User: What is the target?

Expert: It is a cystatin from the liver fluke Fasciola, one of a family of cysteine protease inhibitors.

User: Here is the target sequence: MKLITFWICLICVSGCRSTEKRLCGGYDEPKAVQQDDIDKFESIVTENLRRSGSLTRNAYLTFLTVSKQVVAGINYKFLVKSSGGQCFEVLLFEPLPHTELPPSVKSFTPVECPS

And the starting minibinder: GSPSDYKYIAYVERDSNDPDQYFIWIFEGEELLETFVLSKSEARQLYKKYKDEIYFIDYSYGLLQ

Structure prediction before any mutation:
Amino acid sequence: MKLITFWICLICVSGCRSTEKRLCGGYDEPKAVQQDDIDKFESIVTENLRRSGSLTRNAYLTFLTVSKQVVAGINYKFLVKSSGGQCFEVLLFEPLPHTELPPSVKSFTPVECPS
Amino acid sequence: GSPSDYKYIAYVERDSNDPDQYFIWIFEGEELLETFVLSKSEARQLYKKYKDEIYFIDYSYGLLQ
Repeated sequence: MKLITFWICLICVSGCRSTEKRLCGGYDEPKAVQQDDIDKFESIVTENLRRSGSLTRNAYLTFLTVSKQVVAGINYKFLVKSSGGQCFEVLLFEPLPHTELPPSVKSFTPVECPS
Repeated sequence: GSPSDYKYIAYVERDSNDPDQYFIWIFEGEELLETFVLSKSEARQLYKKYKDEIYFIDYSYGLLQ
């Protein structure tokens, strides 16, 4: 392997735990969702839950927390609460911008709402 | 330079949830070689050290410039 790959791996030790081809870390600590992420993902997540029958057409979501995992793109784990009072963990993948592919919801699971 | 002058391309993105956290993906062609989760200071060091060998595409509004 080339010398540059060796040096890049040495720098990675300070912030990275991944050893597989997807590389670098598990999910980080959940944090409050910022408006930039809501702006990017709210409609995609909402429509996915509506199409699945998990939200009525008039229900809306509140985005509570997000944690992120760096892969070949970014995996988002959102905790959301519907206006009907049900909470979901939503897994969403955002490809890197150069691919010009849209983000997509990978799955969602009903979860207990935080107290 | 031009991206065609480089064997490696790095994509840089700032974490929207942490202004001192940057994600960096290093590619050779279509092959992902490495990923980094770095502080701003560490990301600047990586850029400074490798800017002649890696073509950096910085989506973070030039915080690495």

Where does it sit?

Expert: Its strands cover the target's Val70 to Ile74 and Leu96 to His98, while a loop reaches target Asp37 and Lys68. Every structure here, and every effect on binding, is a computational call rather than a measurement.

User: Would one expect the binder with Tyr50→Lys and Tyr61→Arg to bind less well than the start?

Expert: No, comparable binding is predicted. Helix residue Tyr50 grazes target Ile11, whereas lysine lies against Trp7 and Ile11 in a shifted pose. Binder Phe36 loses target Ile11, perhaps offsetting that, and neither residue at 61 holds a contact. The start stays.

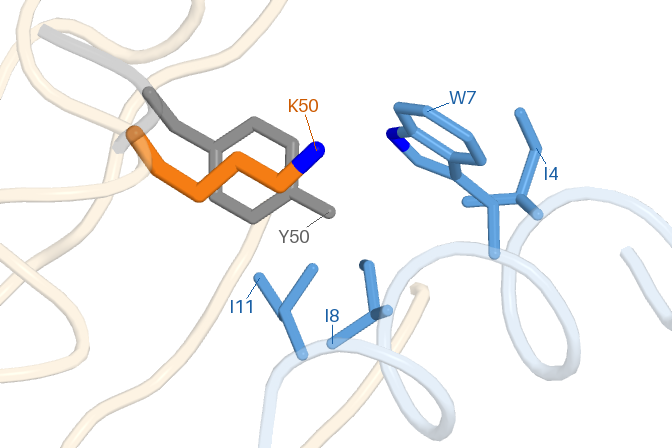
Tyr50→Lys near target Trp7 and Ile11, with the old side chain gray, the new one orange and target residues blue. These views use one predicted model apiece and draw its polar contacts as dashes; the text counts only contacts that most of the models share.

User: Do Asn17→Asp and Asp18→Glu make a better binder?

Expert: No, a far worse one is predicted. Loop residue Asn17 hydrogen-bonds to target Lys68 and the Ala32 backbone, while Asp18 brushes Lys31. The variant has no reliable placement, so its contacts cannot explain the drop.

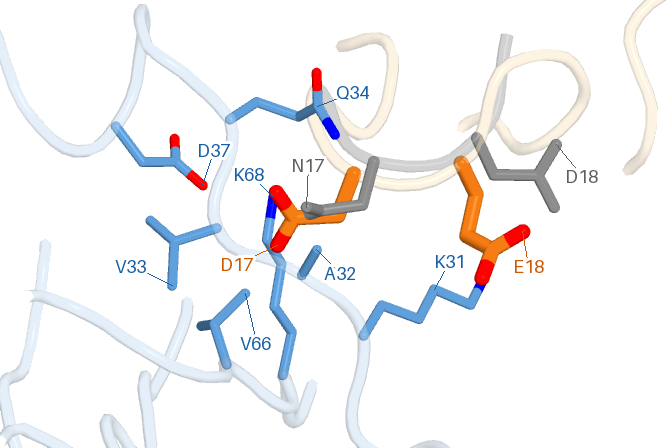
Asn17→Asp and Asp18→Glu, laid onto the earlier pose, near target Lys31, Ala32 and Lys68.

User: Do Glu13→Lys and Phe27→Leu hurt or help?

Expert: They are predicted to help, and both carry forward. On the first strand, Glu13 has no lasting partner, but lysine rests on target Ile74 and forms a salt bridge with Glu94. That plausibly outweighs nearby target Lys40 and the smaller Leu27's lighter touch on Leu96 and His98.

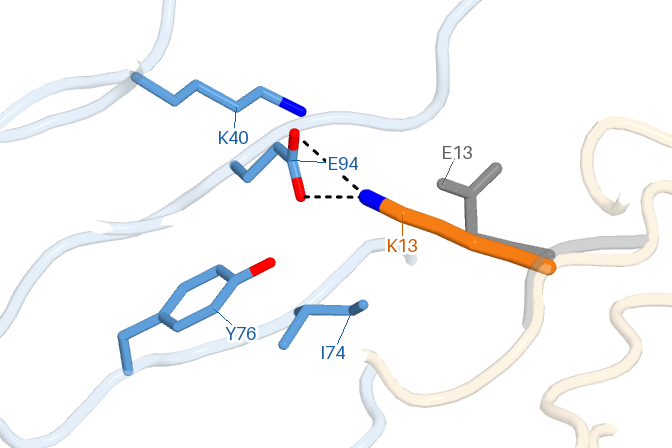
Glu13→Lys among target Lys40, Ile74 and Glu94.

User: Is Glu34→Asp with Val37→Glu expected to bind less well than the best design so far?

Expert: Yes, much weaker binding is predicted. Both sit on the third strand. The shorter Asp34 loses a salt bridge to target Arg17, and Glu37 gives up valine's nonpolar contact with target Cys16. The binder repositions, and either edit could be responsible.

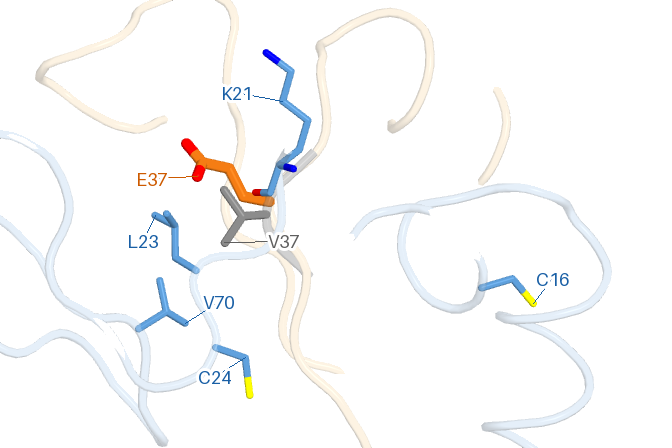
Val37→Glu near target Cys16 and Lys21.

User: Do Leu32→His and Phe36→Leu improve the binder?

Expert: No, it is predicted to be no different, so neither is kept. His32 still meets target Ala72, and Leu36 retains Ile8 while exchanging Arg17 for Cys12. These third-strand contacts seem roughly interchangeable.

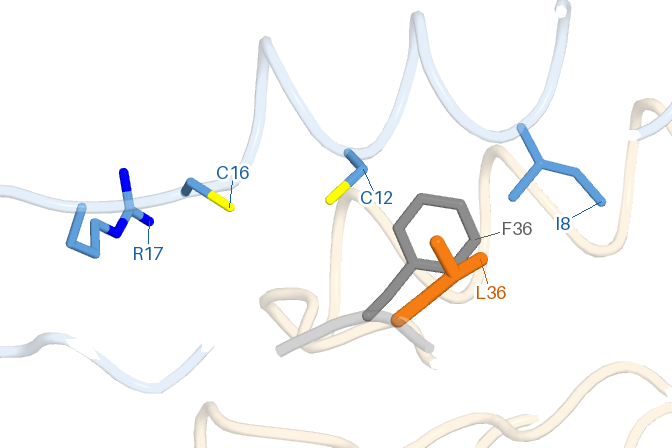
Phe36→Leu near target Ile8, Cys12 and Arg17.

User: Say whether Asn17→Asp with Thr35→Pro hurts or helps.

Expert: It hurts, by prediction. Asp17 gains a salt bridge to target Lys68, but loses the Ala32 backbone bond and sits near negatively charged Asp37. Proline, which cannot donate hydrogen bonds, keeps target Val70 but loses threonine's bonds to Ser18. Both changes may contribute.

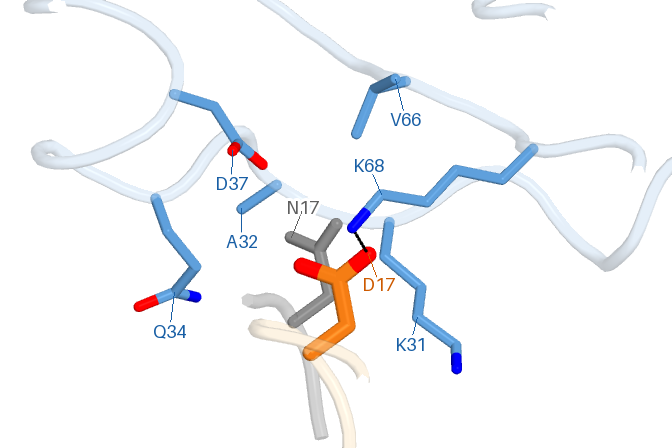
Asn17→Asp near target Ala32, Asp37 and Lys68.

User: Would Gln21→Arg with Tyr50→Lys be expected to weaken binding?

Expert: No, better binding is expected, and this becomes the best design so far. Loop residue Gln21 only skims target Asp28, whereas arginine forms a salt bridge with it, despite nearby Arg22. Lys50 gives up tyrosine's contacts with target Ile4, Trp7 and Ile8. Arginine is the likelier contributor, though the binder also settles differently.

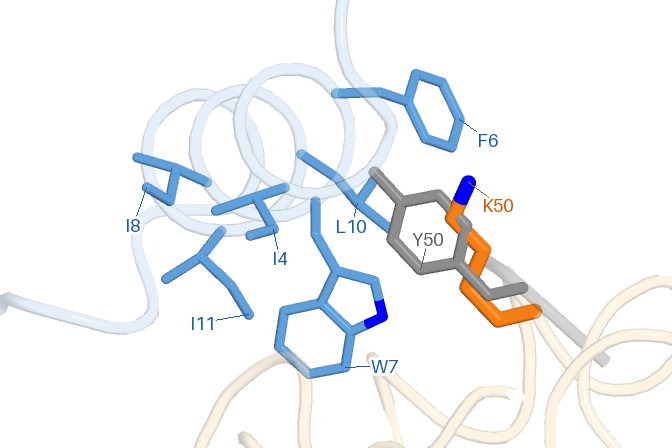
Tyr50→Lys near target Ile4, Trp7 and Ile8.

User: Do Phe36→Leu and Val37→Tyr make it better?

Expert: No, the prediction is far worse. Leu36 loses phenylalanine's contacts with target Trp7 and Ile11, and Tyr37 grazes Ser18 and Glu20 instead of Val70. Binder Arg21 also loses its salt bridge. Since Leu36 was tolerated earlier, the bulky tyrosine is the stronger suspect.

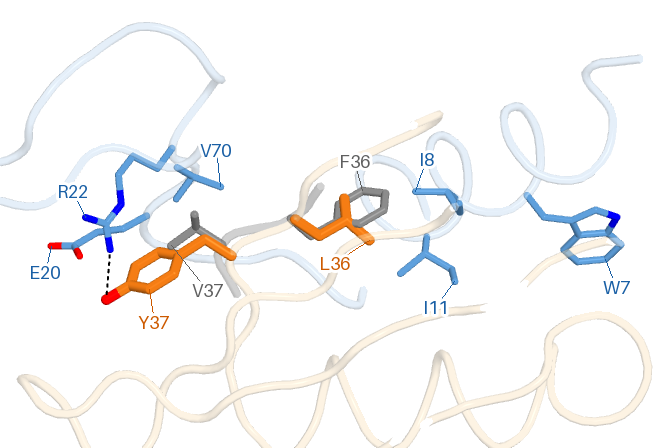
Phe36→Leu and Val37→Tyr near target Trp7, Ile11, Glu20 and Val70.

User: Do Arg21→Leu and Ser39→Thr hurt or help?

Expert: They are predicted to hurt. Leucine leans on target Arg22 but cannot pair with Asp28, and loop residue Thr39 adds only a faint touch on Arg22. The missing salt bridge is a reasonable explanation.

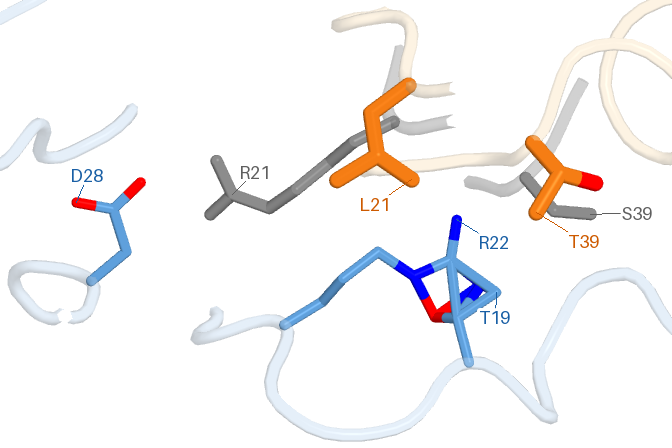
Arg21→Leu and Ser39→Thr near target Arg22 and Asp28.

User: Is weaker binding expected with Phe36→Met and Ser60→Gly?

Expert: No, stronger binding is predicted, and both are kept. Met36 lets go of target Trp7 and Ile11, and loop position 60 has no partner either way. In the altered pose, binder Arg21 escapes target Arg22's like charge, but the edited residues' own contacts don't explain the gain.

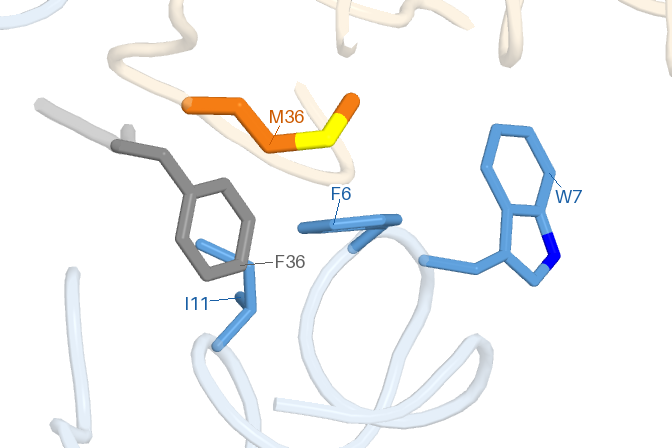
Phe36→Met near target Trp7 and Ile11.

User: Is the binder better with Arg21→His and Glu34→Trp?

Expert: No, it is computed to be worse. Histidine, shorter and mostly uncharged, loses target Asp28. Trp34 leaves target Trp7 and only skirts Gly15 and Arg17. Binder Asn17 also loses its bonds to target Ala32 and Lys68, so several losses may add up.

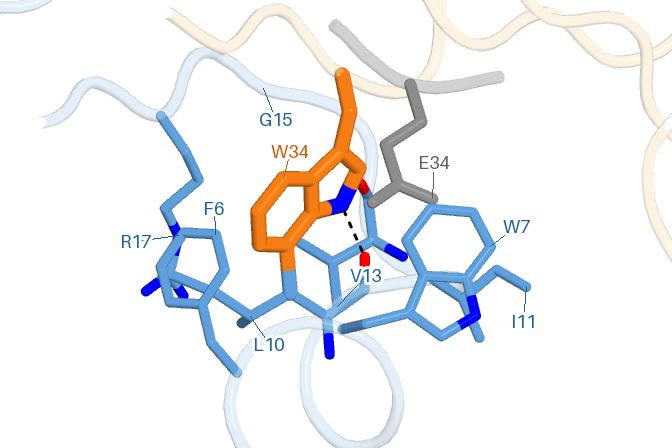
Glu34→Trp near target Trp7, Gly15 and Arg17.

User: Say whether Leu32→Phe with Tyr59→Trp hurts or helps.

Expert: Neither, in the prediction, so they are not kept. Phe32 meets target Ala72 just as leucine does. Loop residue Tyr59 touches target Pro97, while tryptophan spreads across Ile74 and Glu94 through Pro97. The broader coverage brings no evident benefit.

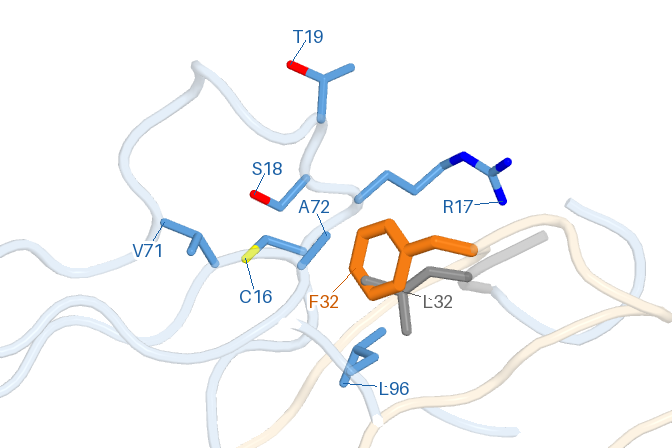
Leu32→Phe near target Val71, Ala72 and Leu96.

User: Is Glu30→Asn with Glu34→Leu expected to bind less well?

Expert: No, similar binding is expected, and the best design so far stands. Although the binder moves, loop position 30 stays against target His98 and position 34 against Trp7. Neither contact appears to need a negative charge.

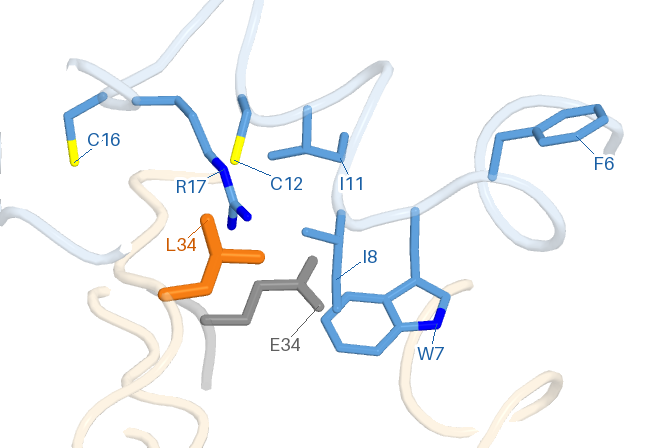
Glu34→Leu near target Trp7 and Ile11.

User: Do Asn17→Asp and Met36→Phe make a better binder?

Expert: No, a worse one is predicted. Asp17 pairs with target Lys68, but lacks the amide hydrogen to bond with Ala32's backbone and lies near acidic Asp28 and Asp37. Phe36 just reaches target Ile11. The earlier Asp17 variants also fall, suggesting a poor fit, though each carries another edit.

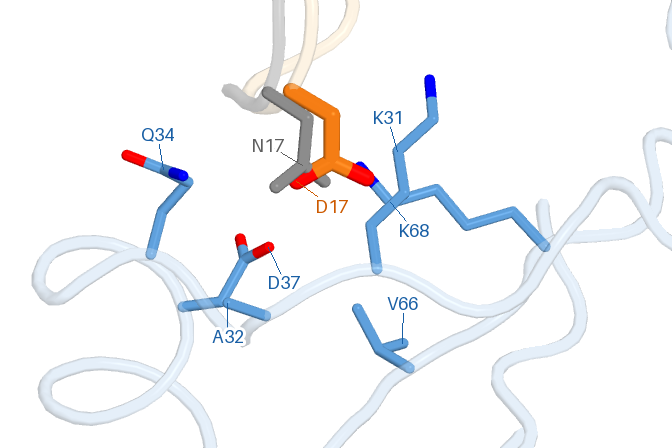
Asn17→Asp near target Ala32, Asp37 and Lys68.

User: Do Asp20→Asn and Glu34→Lys hurt or help?

Expert: Neither, by prediction, and they are left behind. Loop position 20 stays clear of the target, and Lys34 loses the contact with target Trp7, which seems dispensable for this position.

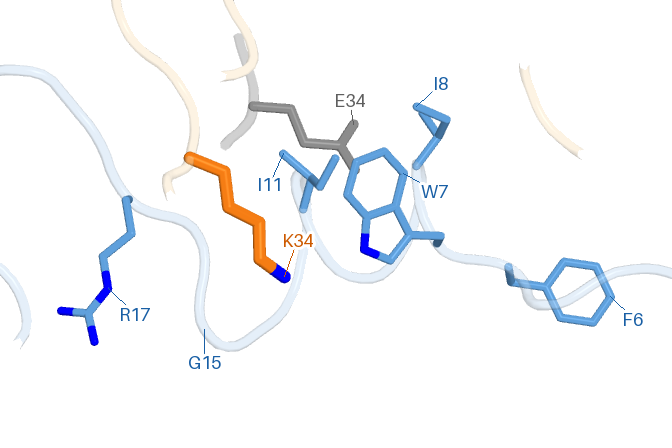
Glu34→Lys near target Trp7 and Arg17.

User: Would one expect Tyr59→Ile with Tyr61→Arg to bind less well?

Expert: No, better binding is predicted, and both carry forward. Ile59 preserves the contact with target Pro97. Further along the loop, Tyr61 only brushes target Asp36, while arginine forms a salt bridge there, and binder Lys13 regains target Glu94. Those pairings probably help, though Arg61 found no partner in the earliest variant, so context seems to matter.

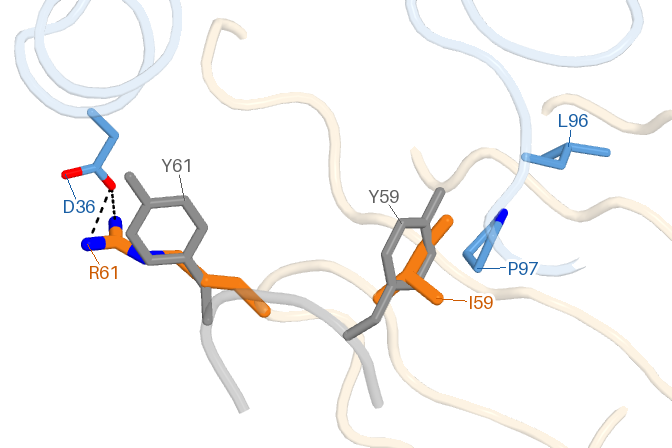
Tyr59→Ile and Tyr61→Arg near target Asp36, Leu96 and Pro97.

User: Do Asp18→Gln and Arg21→Gln improve it?

Expert: No, it is predicted to be worse. Gln18 makes only glancing contact with target Asp28 and Lys31, and neutral Gln21 loses Asp28. Binder Asn17 also loses its hydrogen bonds. As with leucine and histidine, removing the charge at 21 looks costly.

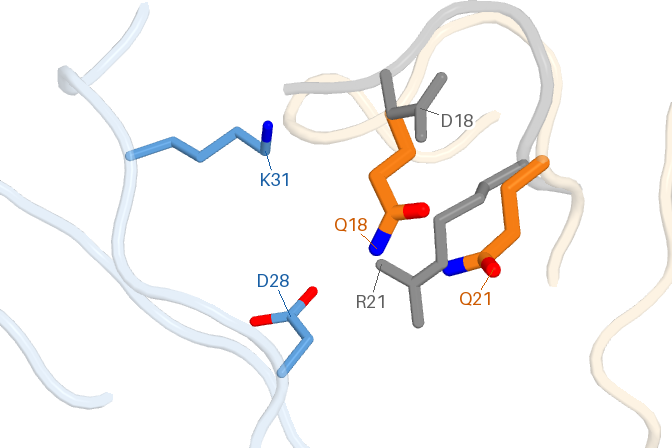
Asp18→Gln and Arg21→Gln near target Asp28 and Lys31.

User: Say whether Leu27→Ala with Arg61→Phe hurts or helps.

Expert: It is predicted to hurt greatly. On the second strand, alanine is too short to reach target His98, and phenylalanine cannot replace the salt bridge to Asp36. Binder Tyr11 also loses its bond to His98's backbone, and Lys13 its pairing with target Glu94. The blame cannot be divided between the edits.

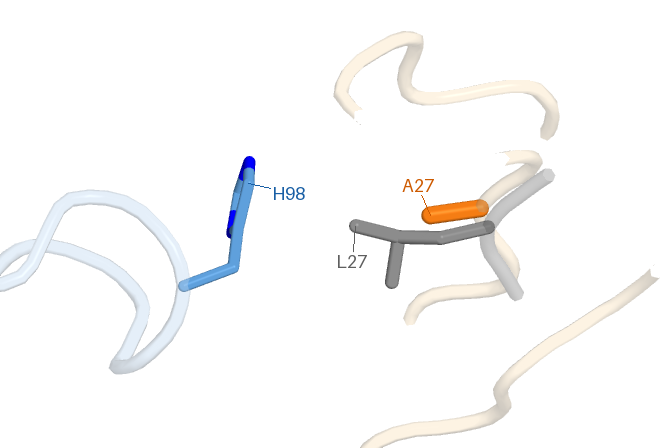
Leu27→Ala beside target His98.

User: Which design is best overall?

Expert: The variant that added Tyr59→Ile and Tyr61→Arg, which also carries Glu13→Lys, Gln21→Arg, Phe27→Leu, Phe36→Met, Tyr50→Lys and Ser60→Gly. It is predicted to bind far better than the start, with a confidently modelled interface.

Its sequence is: GSPSDYKYIAYVKRDSNDPDRYFIWILEGEELLETMVLSKSEARQLYKKKKDEIYFIDIGRGLLQ

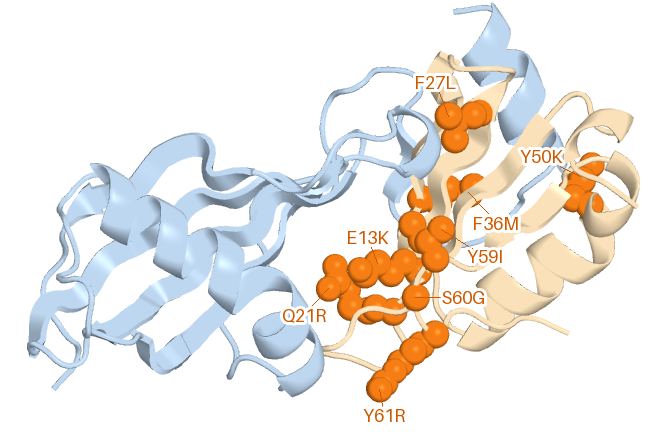
The final complex, with the target pale blue, the binder pale orange and side chains that differ from the start as orange spheres.

User: So what does this target want from a binder?

Expert: The predictions favor a nonpolar center with well-placed positive charges around it, though paired edits leave individual credit uncertain. The binder's aromatic Phe23 and Trp25, never varied, cover target Val70 and Ile74, while Tyr11, Leu27 and Ile59 meet the Leu96 to His98 stretch. Long, basic Lys13, Arg21 and Arg61 pair with target Glu94, Asp28 and Asp36.

Binder Asp15, Ser16 and a neutral Asn17 hold target Lys68, while Thr35 and Val37 make backbone hydrogen bonds with target Ser18 and Cys16. Binder positions 30, 32 and 59 accept varied side chains.

The predictions disfavor aspartate at 17, an uncharged residue at 21, proline at 35, glutamate or tyrosine at 37, and shrinking 27 to alanine while removing the charge at 61.